# Side-chain swaps in a minibinder against a PIN domain protein

The target is a bacterial PIN domain-containing protein.

Target sequence: MDYVTDTHSLVWYFTDDSRLSSNALNAFQTSETEGTVFVPAVVLAEIMFIARKGRITLSFDDTLKRIEESDNFEIAPLNAEILRTADKIEAELEMHDRIIVATALHYEASLITKDDILLKSGIVQTVW

Starting minibinder: SDQEDIDAIVAWVKKHGTPEAVEILQRLLAIFDEGYRRNDPGWFERAYDLMDASEAGRRYLIPAFVFLAQAFASKQRRLAAQ

The predicted pose of the binder on its target:
């Protein structure tokens, strides 16, 4: 099974933060043996901004290193096809959430997210 | 192509962003264009500083920044392969 992560979920996973749910943790751990967790490029960029502001203890370089060292992570590039998918989503979503959901639709993956709007939306399968 | 992707993200920011975001986008594109033409990665830090200066930059322009970073990286890979 393939997954897409949002920003909070990935940060909480890499920092062993208890705010990550057991189902979300299981999704990350299951991907170690089967499937892939896609990391949208916008998620990496968000982590860079958050890390440089000192809002998290995880650095951008450490994030990239962990992704590169793990066989189960792939960076999902942003492209025009994902933007077209994002543009067609009827729900009123924040810009980054809209792109993250569109990435999940593009890869036919389940989205790891705590966001209540996304969990209830039915746009894509979610895990929490 | 890189130009088609850049045109797509410009249209997308105009549709889903704000007038402030569009103004910042124009400055971001100018910074990128200079760095891209000169193969100078210094544009990356200047772009970061521009976007970090306002919430509108971080809220609306990260996707554009991602497209530009991807285009720059692609050009550098092509040059390295020569």
């Amino acid at each position: 099974m393939d997954y897409v992560t949002d920003t909070h979920s990935l940060v909480w996973y890499f920092t062993d933060d208890s705010r990550l749910s057991s189902n979300a943790l299981n999704a990350f751990q299951t991907s170690e043996t089967e499937g892939t967790v896609f990391v949208p490029a916008v998620v990496l960029a968000e982590i860079m901004f958050i890390a440089r502001k000192g809002r998290i203890t995880l650095s951008f370089d450490d994030t990239l290193k962990r992704i590169e060292e793990s066989d189960n992570f792939e960076i999902a590039p942003l492209n025009a096809e994902i933007l077209r998918t994002a543009d067609k989503i009827e729900a009123e979503l924040e810009m980054h959430d809209r792109i993250i959901v569109a990435t999940a639709l593009h890869y036919e993956a389940s989205l790891i997210t705590k966001d209540d709007i996304l969990l209830k939306s039915g746009i894509v399968q979610t895990v929490w | 192509s890189d130009q088609e992707d850049i045109d797509a993200i410009v249209a997308w920011v105009k549709k889903h962003g704000t007038p402030e975001a569009v103004e910042i986008l124009q400055r971001l594109l100018a910074i990128f264009d200079e760095g891209y033409r000169r193969n100078d990665p210094g544009w990356f830090e200047r772009a970061y500083d521009l976007m970090d200066a306002s919430e509108a930059g971080r809220r609306y322009l990260i996707p554009a920044f991602v497209f530009l970073a991807q285009a720059f990286a692609s050009k550098q890979r092509r040059l390295a392969a020569q």

All structures and binding effects described here are computed, not measured.

## Helices 3 and 4 at the target surface

The predicted affinity conferred by the binder swap E45->W is about equal to that of the template, meaning the best design so far. In helix 3, E45 forms a salt bridge with target R52, whereas tryptophan lies against target M48 and R52. The added packing may simply offset the lost charge pair. The starting design remains the template.

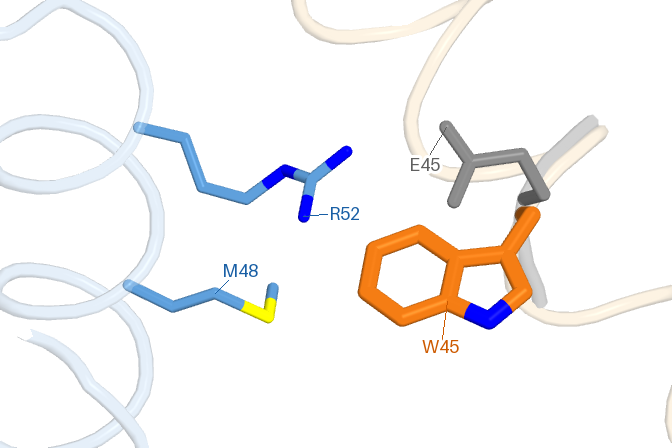
E45->W beside target M48 and R52, with the old side chain in gray, the new one in orange and target residues in blue. In every panel, a dashed line is a polar contact in that particular model; only those that persist from model to model count as bonds in the text.

R59->G, in binder helix 4, is predicted to weaken binding. Glycine gives up the salt bridge to target E94 and only grazes target M95, while packing on target E46, D87 and I99 is reduced elsewhere. Both the missing charge and glycine's flexibility in a helix could contribute. R59 stays.

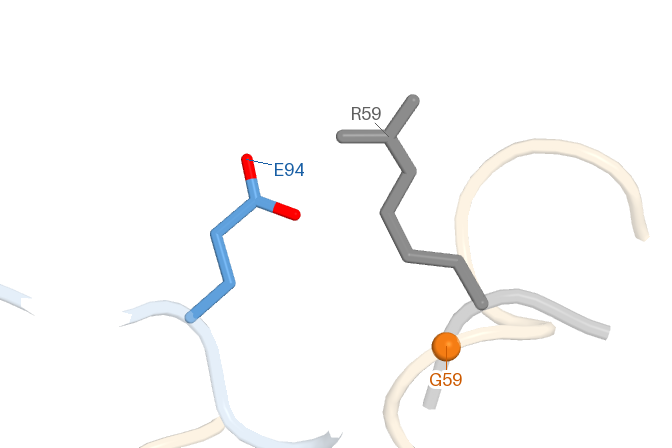
R59->G with target E94.

D52->N, when placed in the template, shifts modelled binding sharply for the worse. The helix 3 aspartate pairs with target K53, but the mutant has no reliable bound arrangement. Since asparagine is similar in size yet neutral, the negative charge probably matters. The swap is dropped.

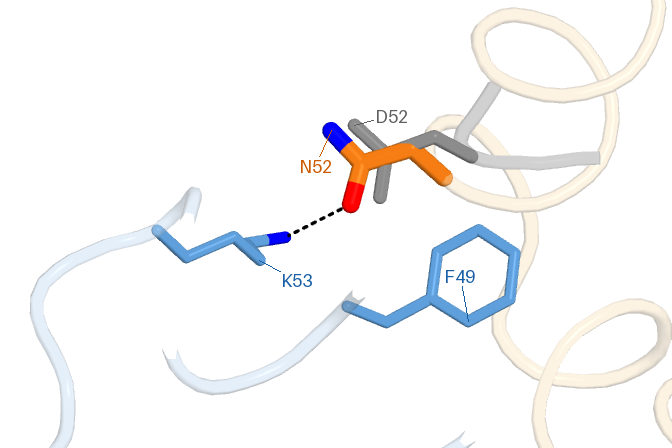
D52->N with target F49 and K53.

The computed affinity conferred by F65->N trails far behind that of the template. The helix 4 phenylalanine rests on target M48, and with asparagine the binder cannot be placed with any certainty. A small polar amide seems a poor partner for this nonpolar patch, and the template is unchanged.

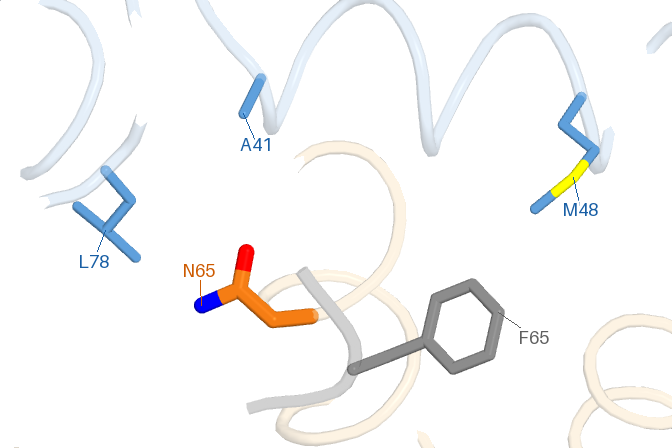
F65->N with target A41, M48 and L78.

I62->E greatly weakens predicted binding. From helix 4, isoleucine nestles among target V42, E46, F49 and H96. Glutamate keeps only V42 and H96, hydrogen bonding to the latter, and binder F44 and P63 also lose packing. A new salt bridge from binder D49 to target R52 does not rescue the mutant, which is set aside. The likely cost is a negative charge in a largely nonpolar site beside target E46.

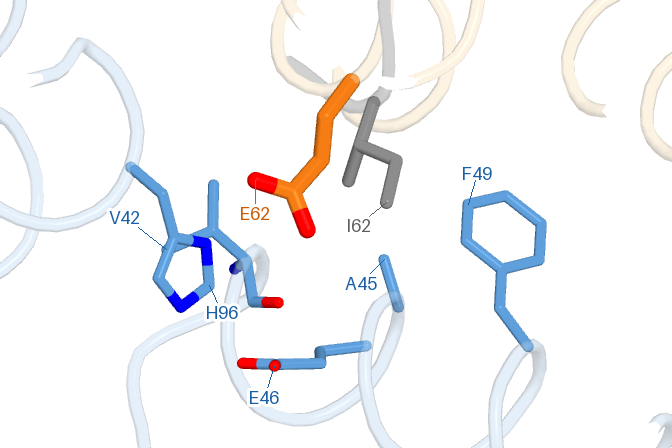
I62->E with target V42, A45, E46, F49 and H96.

## Helix 1 against target L83 and M95

I9->L, when placed in the template, shifts predicted binding unfavorably. Isoleucine sits firmly on target L83, which leucine scarcely reaches, and binder I62 and P63 both lose contact with target H96. The two side chains are isomers, so shape is the probable cause. I9 is retained.

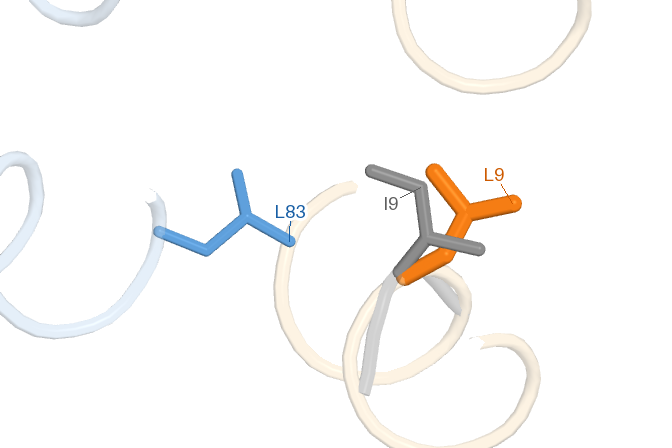
I9->L with target L83.

The expected affinity conferred by W12->F exceeds that of the template. Tryptophan contacts target L83, M95 and I99, and phenylalanine keeps these while adding A86 and D87. The smaller ring appears to seat more fully against the target helices. Elsewhere, binder Q70 gains packing on target L78, although binder I62 and P63 lose target H96. This mutant becomes the template.

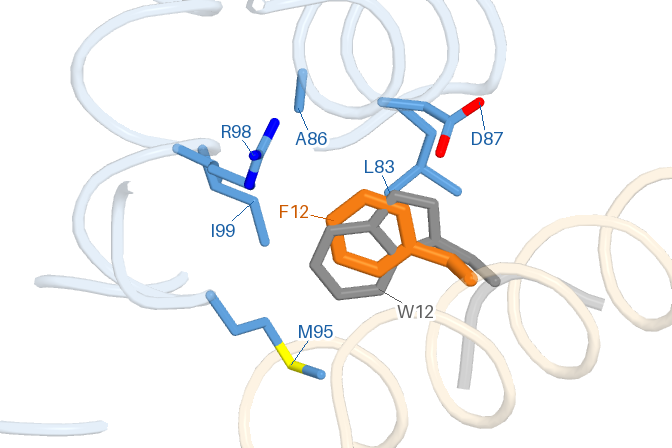
W12->F with target L83, A86, D87, M95, R98 and I99.

V13->K severely weakens modelled binding and is discarded. The binder's valine only brushes target M95, and the mutant yields no dependable complex, so contacts do not explain the size of the loss. Lysine might disturb the binder's own packing.

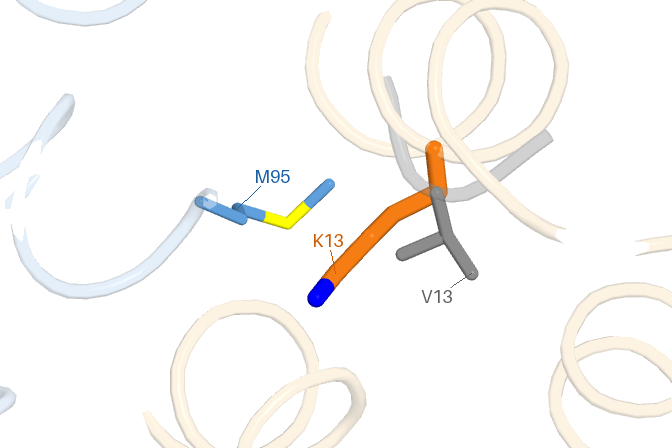
V13->K with target M95.

## The nonpolar patch and the interface edges

I62->S, introduced into the template, shifts computed binding very unfavorably. Isoleucine now lies against target V42, E46 and F49, while the serine mutant has no well-defined docking position. Serine is probably too small and polar to cover this surface, so I62 stays.

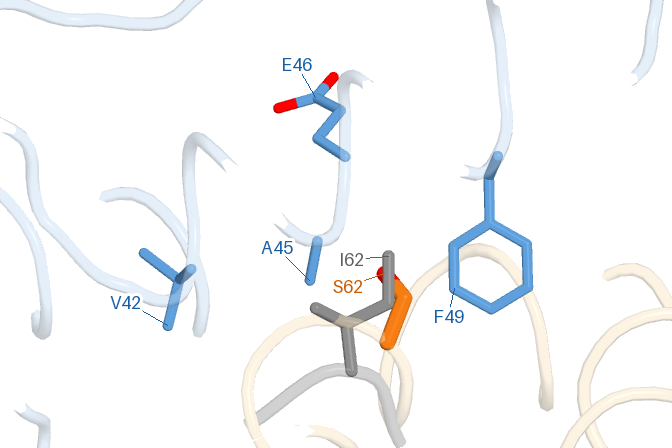
I62->S with target V42, A45, E46 and F49.

The predicted affinity with D5->P roughly matches that of the template. Near the start of binder helix 1, aspartate skims target A80, and proline makes no lasting target contact. Proline often disrupts helices but may be tolerated this close to the N-terminus. The swap is not carried forward.

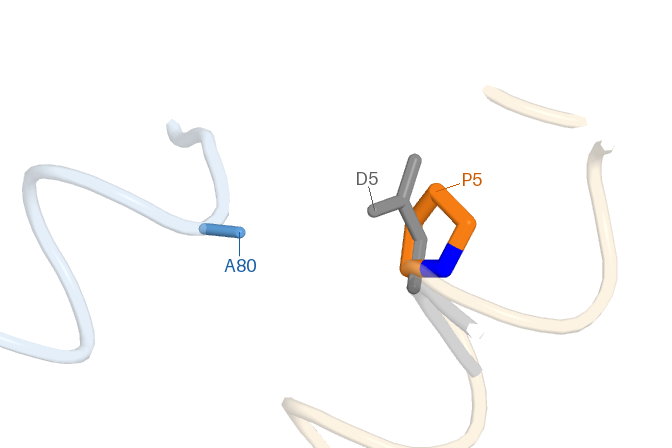
D5->P with target A80.

Y60->F leaves expected binding essentially unchanged. In this template, either helix 4 ring makes only glancing contact with target M95, which suggests that the tyrosine hydroxyl adds little. Y60 remains.

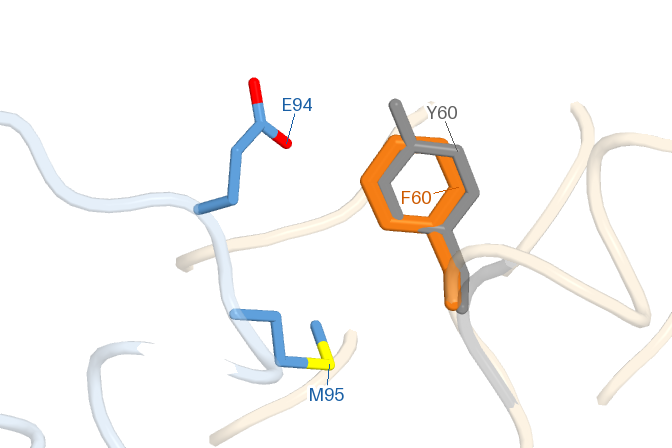
Y60->F with target E94 and M95.

D52->E, when placed in the template, leaves modelled binding about where it was. Glutamate preserves the salt bridge to target K53 and also packs against that lysine. Taken with the asparagine mutant, this suggests that charge matters more than length here. The template keeps D52.

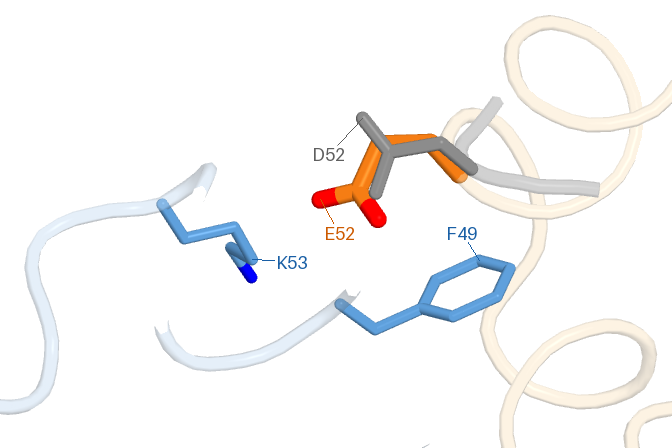
D52->E with target F49 and K53.

The computed affinity conferred by I62->L is level with that of the template. Leucine holds on to target E46 and F49 and trades V42 for A45. The site seems to accept a different branching pattern if the side chain stays nonpolar, but the swap is not adopted.

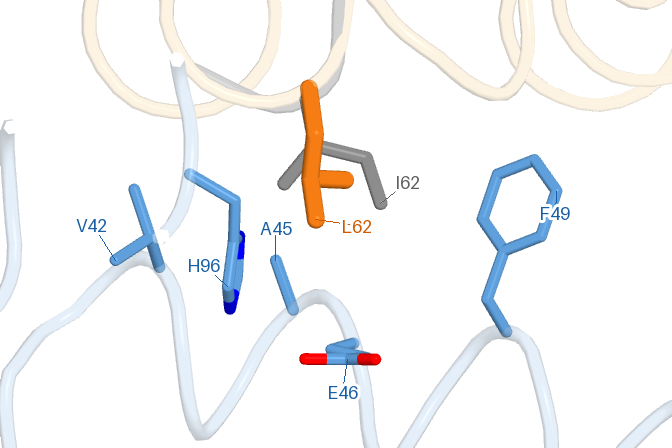
I62->L with target V42, A45, E46, F49 and H96.

M51->E, in binder helix 3, is predicted to weaken binding greatly. Both side chains touch target F49. Elsewhere the mutant gains contacts with target M95, H96 and R98 and loses packing on P77, so contacts alone do not account for the result. A plausible cause is the cost of stripping water from a carboxylate to press it against an aromatic ring. M51 is kept.

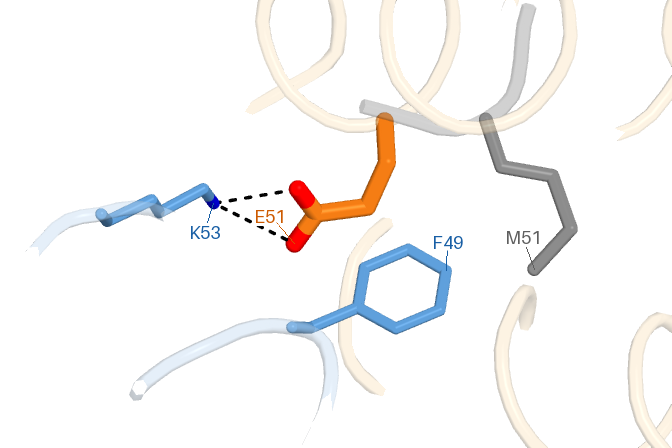
M51->E with target F49 and K53.

I62->V, set into the template, leaves predicted binding much as it was. The shorter valine retains target V42 but no longer packs against E46 or F49. Across the swaps at this position, nonpolar character appears to count for more than any particular contact. The template still carries I62.

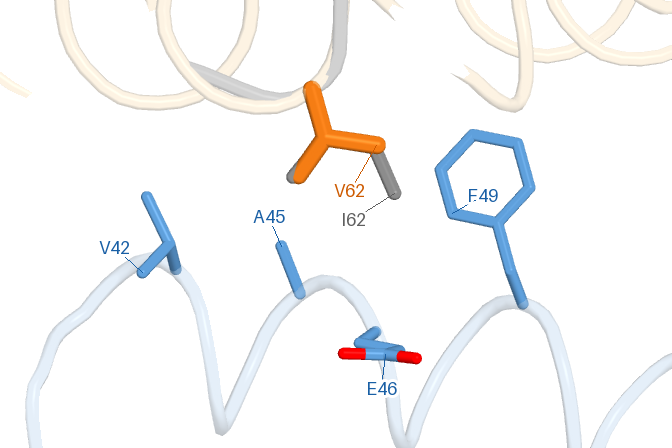
I62->V with target V42, A45, E46 and F49.

## Helix 4 between target F49 and the L78 loop

The modelled affinity conferred by F65->L surpasses that of the template. Phenylalanine leans on target M48, whereas leucine leans on F49. Binder I62 and P63 also regain target H96, and binder R59 forms a backbone hydrogen bond with it. Leucine, nonpolar where asparagine is not, may keep the patch covered while letting helix 4 settle more snugly. L65 joins F12 in the template.

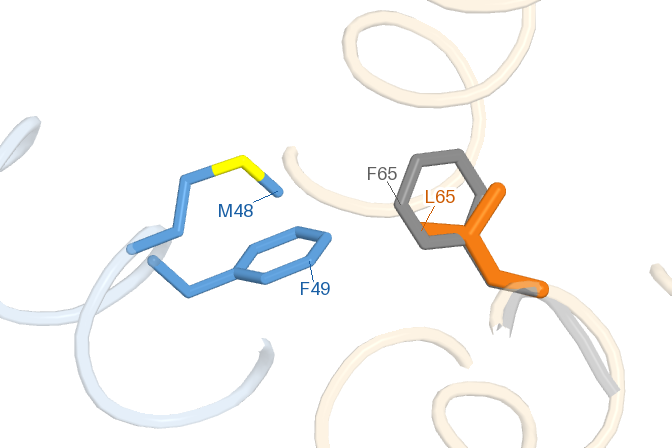
F65->L with target M48 and F49.

F67->V strengthens predicted binding. Phenylalanine spans target L78, N79 and L83, while valine touches only L78, and binder I62 loses target V42. The gains appear in helix 1, where binder D5 meets target N79 and hydrogen bonds to the backbone of target A80, against which binder A8 also packs. Removing the bulky ring plausibly lets that helix approach the target. The swap is kept.

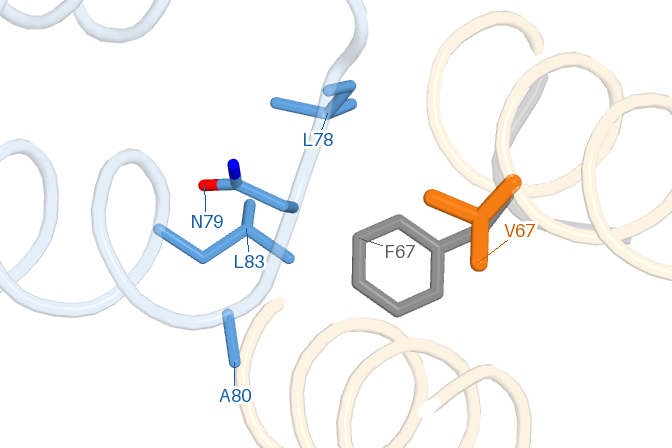
F67->V with target L78, N79, A80 and L83.

## The whole interface

The best design overall combines W12->F, F65->L and F67->V. It is predicted to bind far better than the starting minibinder, with a well-defined modelled interface.

Final sequence: SDQEDIDAIVAFVKKHGTPEAVEILQRLLAIFDEGYRRNDPGWFERAYDLMDASEAGRRYLIPALVVLAQAFASKQRRLAAQ

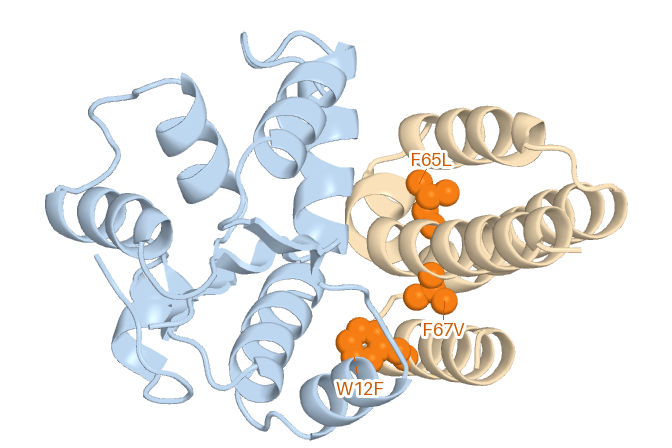
The final complex, with the target in pale blue, the binder in pale orange and the side chains that differ from the start as orange spheres.

The predictions favor a binder that covers the target's nonpolar surfaces with side chains of fitting size. In helix 1, this means isoleucine at position 9 against target L83 and phenylalanine at 12 among target L83, M95 and I99. Around target F49, they favor methionine at binder position 51, leucine at 65, and isoleucine, leucine or valine at 62. Beside target L78, a compact valine suits position 67. At 12, 65 and 67 alike, the smaller hydrophobic residue does better than the larger.

Charge pairs border this packing, with arginine favored at binder position 59 opposite target E94 and either acidic residue at 52 opposite target K53. Binder positions 5, 45 and 60 tolerate the swaps tried. The predictions argue against removing the charge at 52 or 59, putting leucine at 9, or introducing polar or charged side chains at 13, 51, 62 or 65.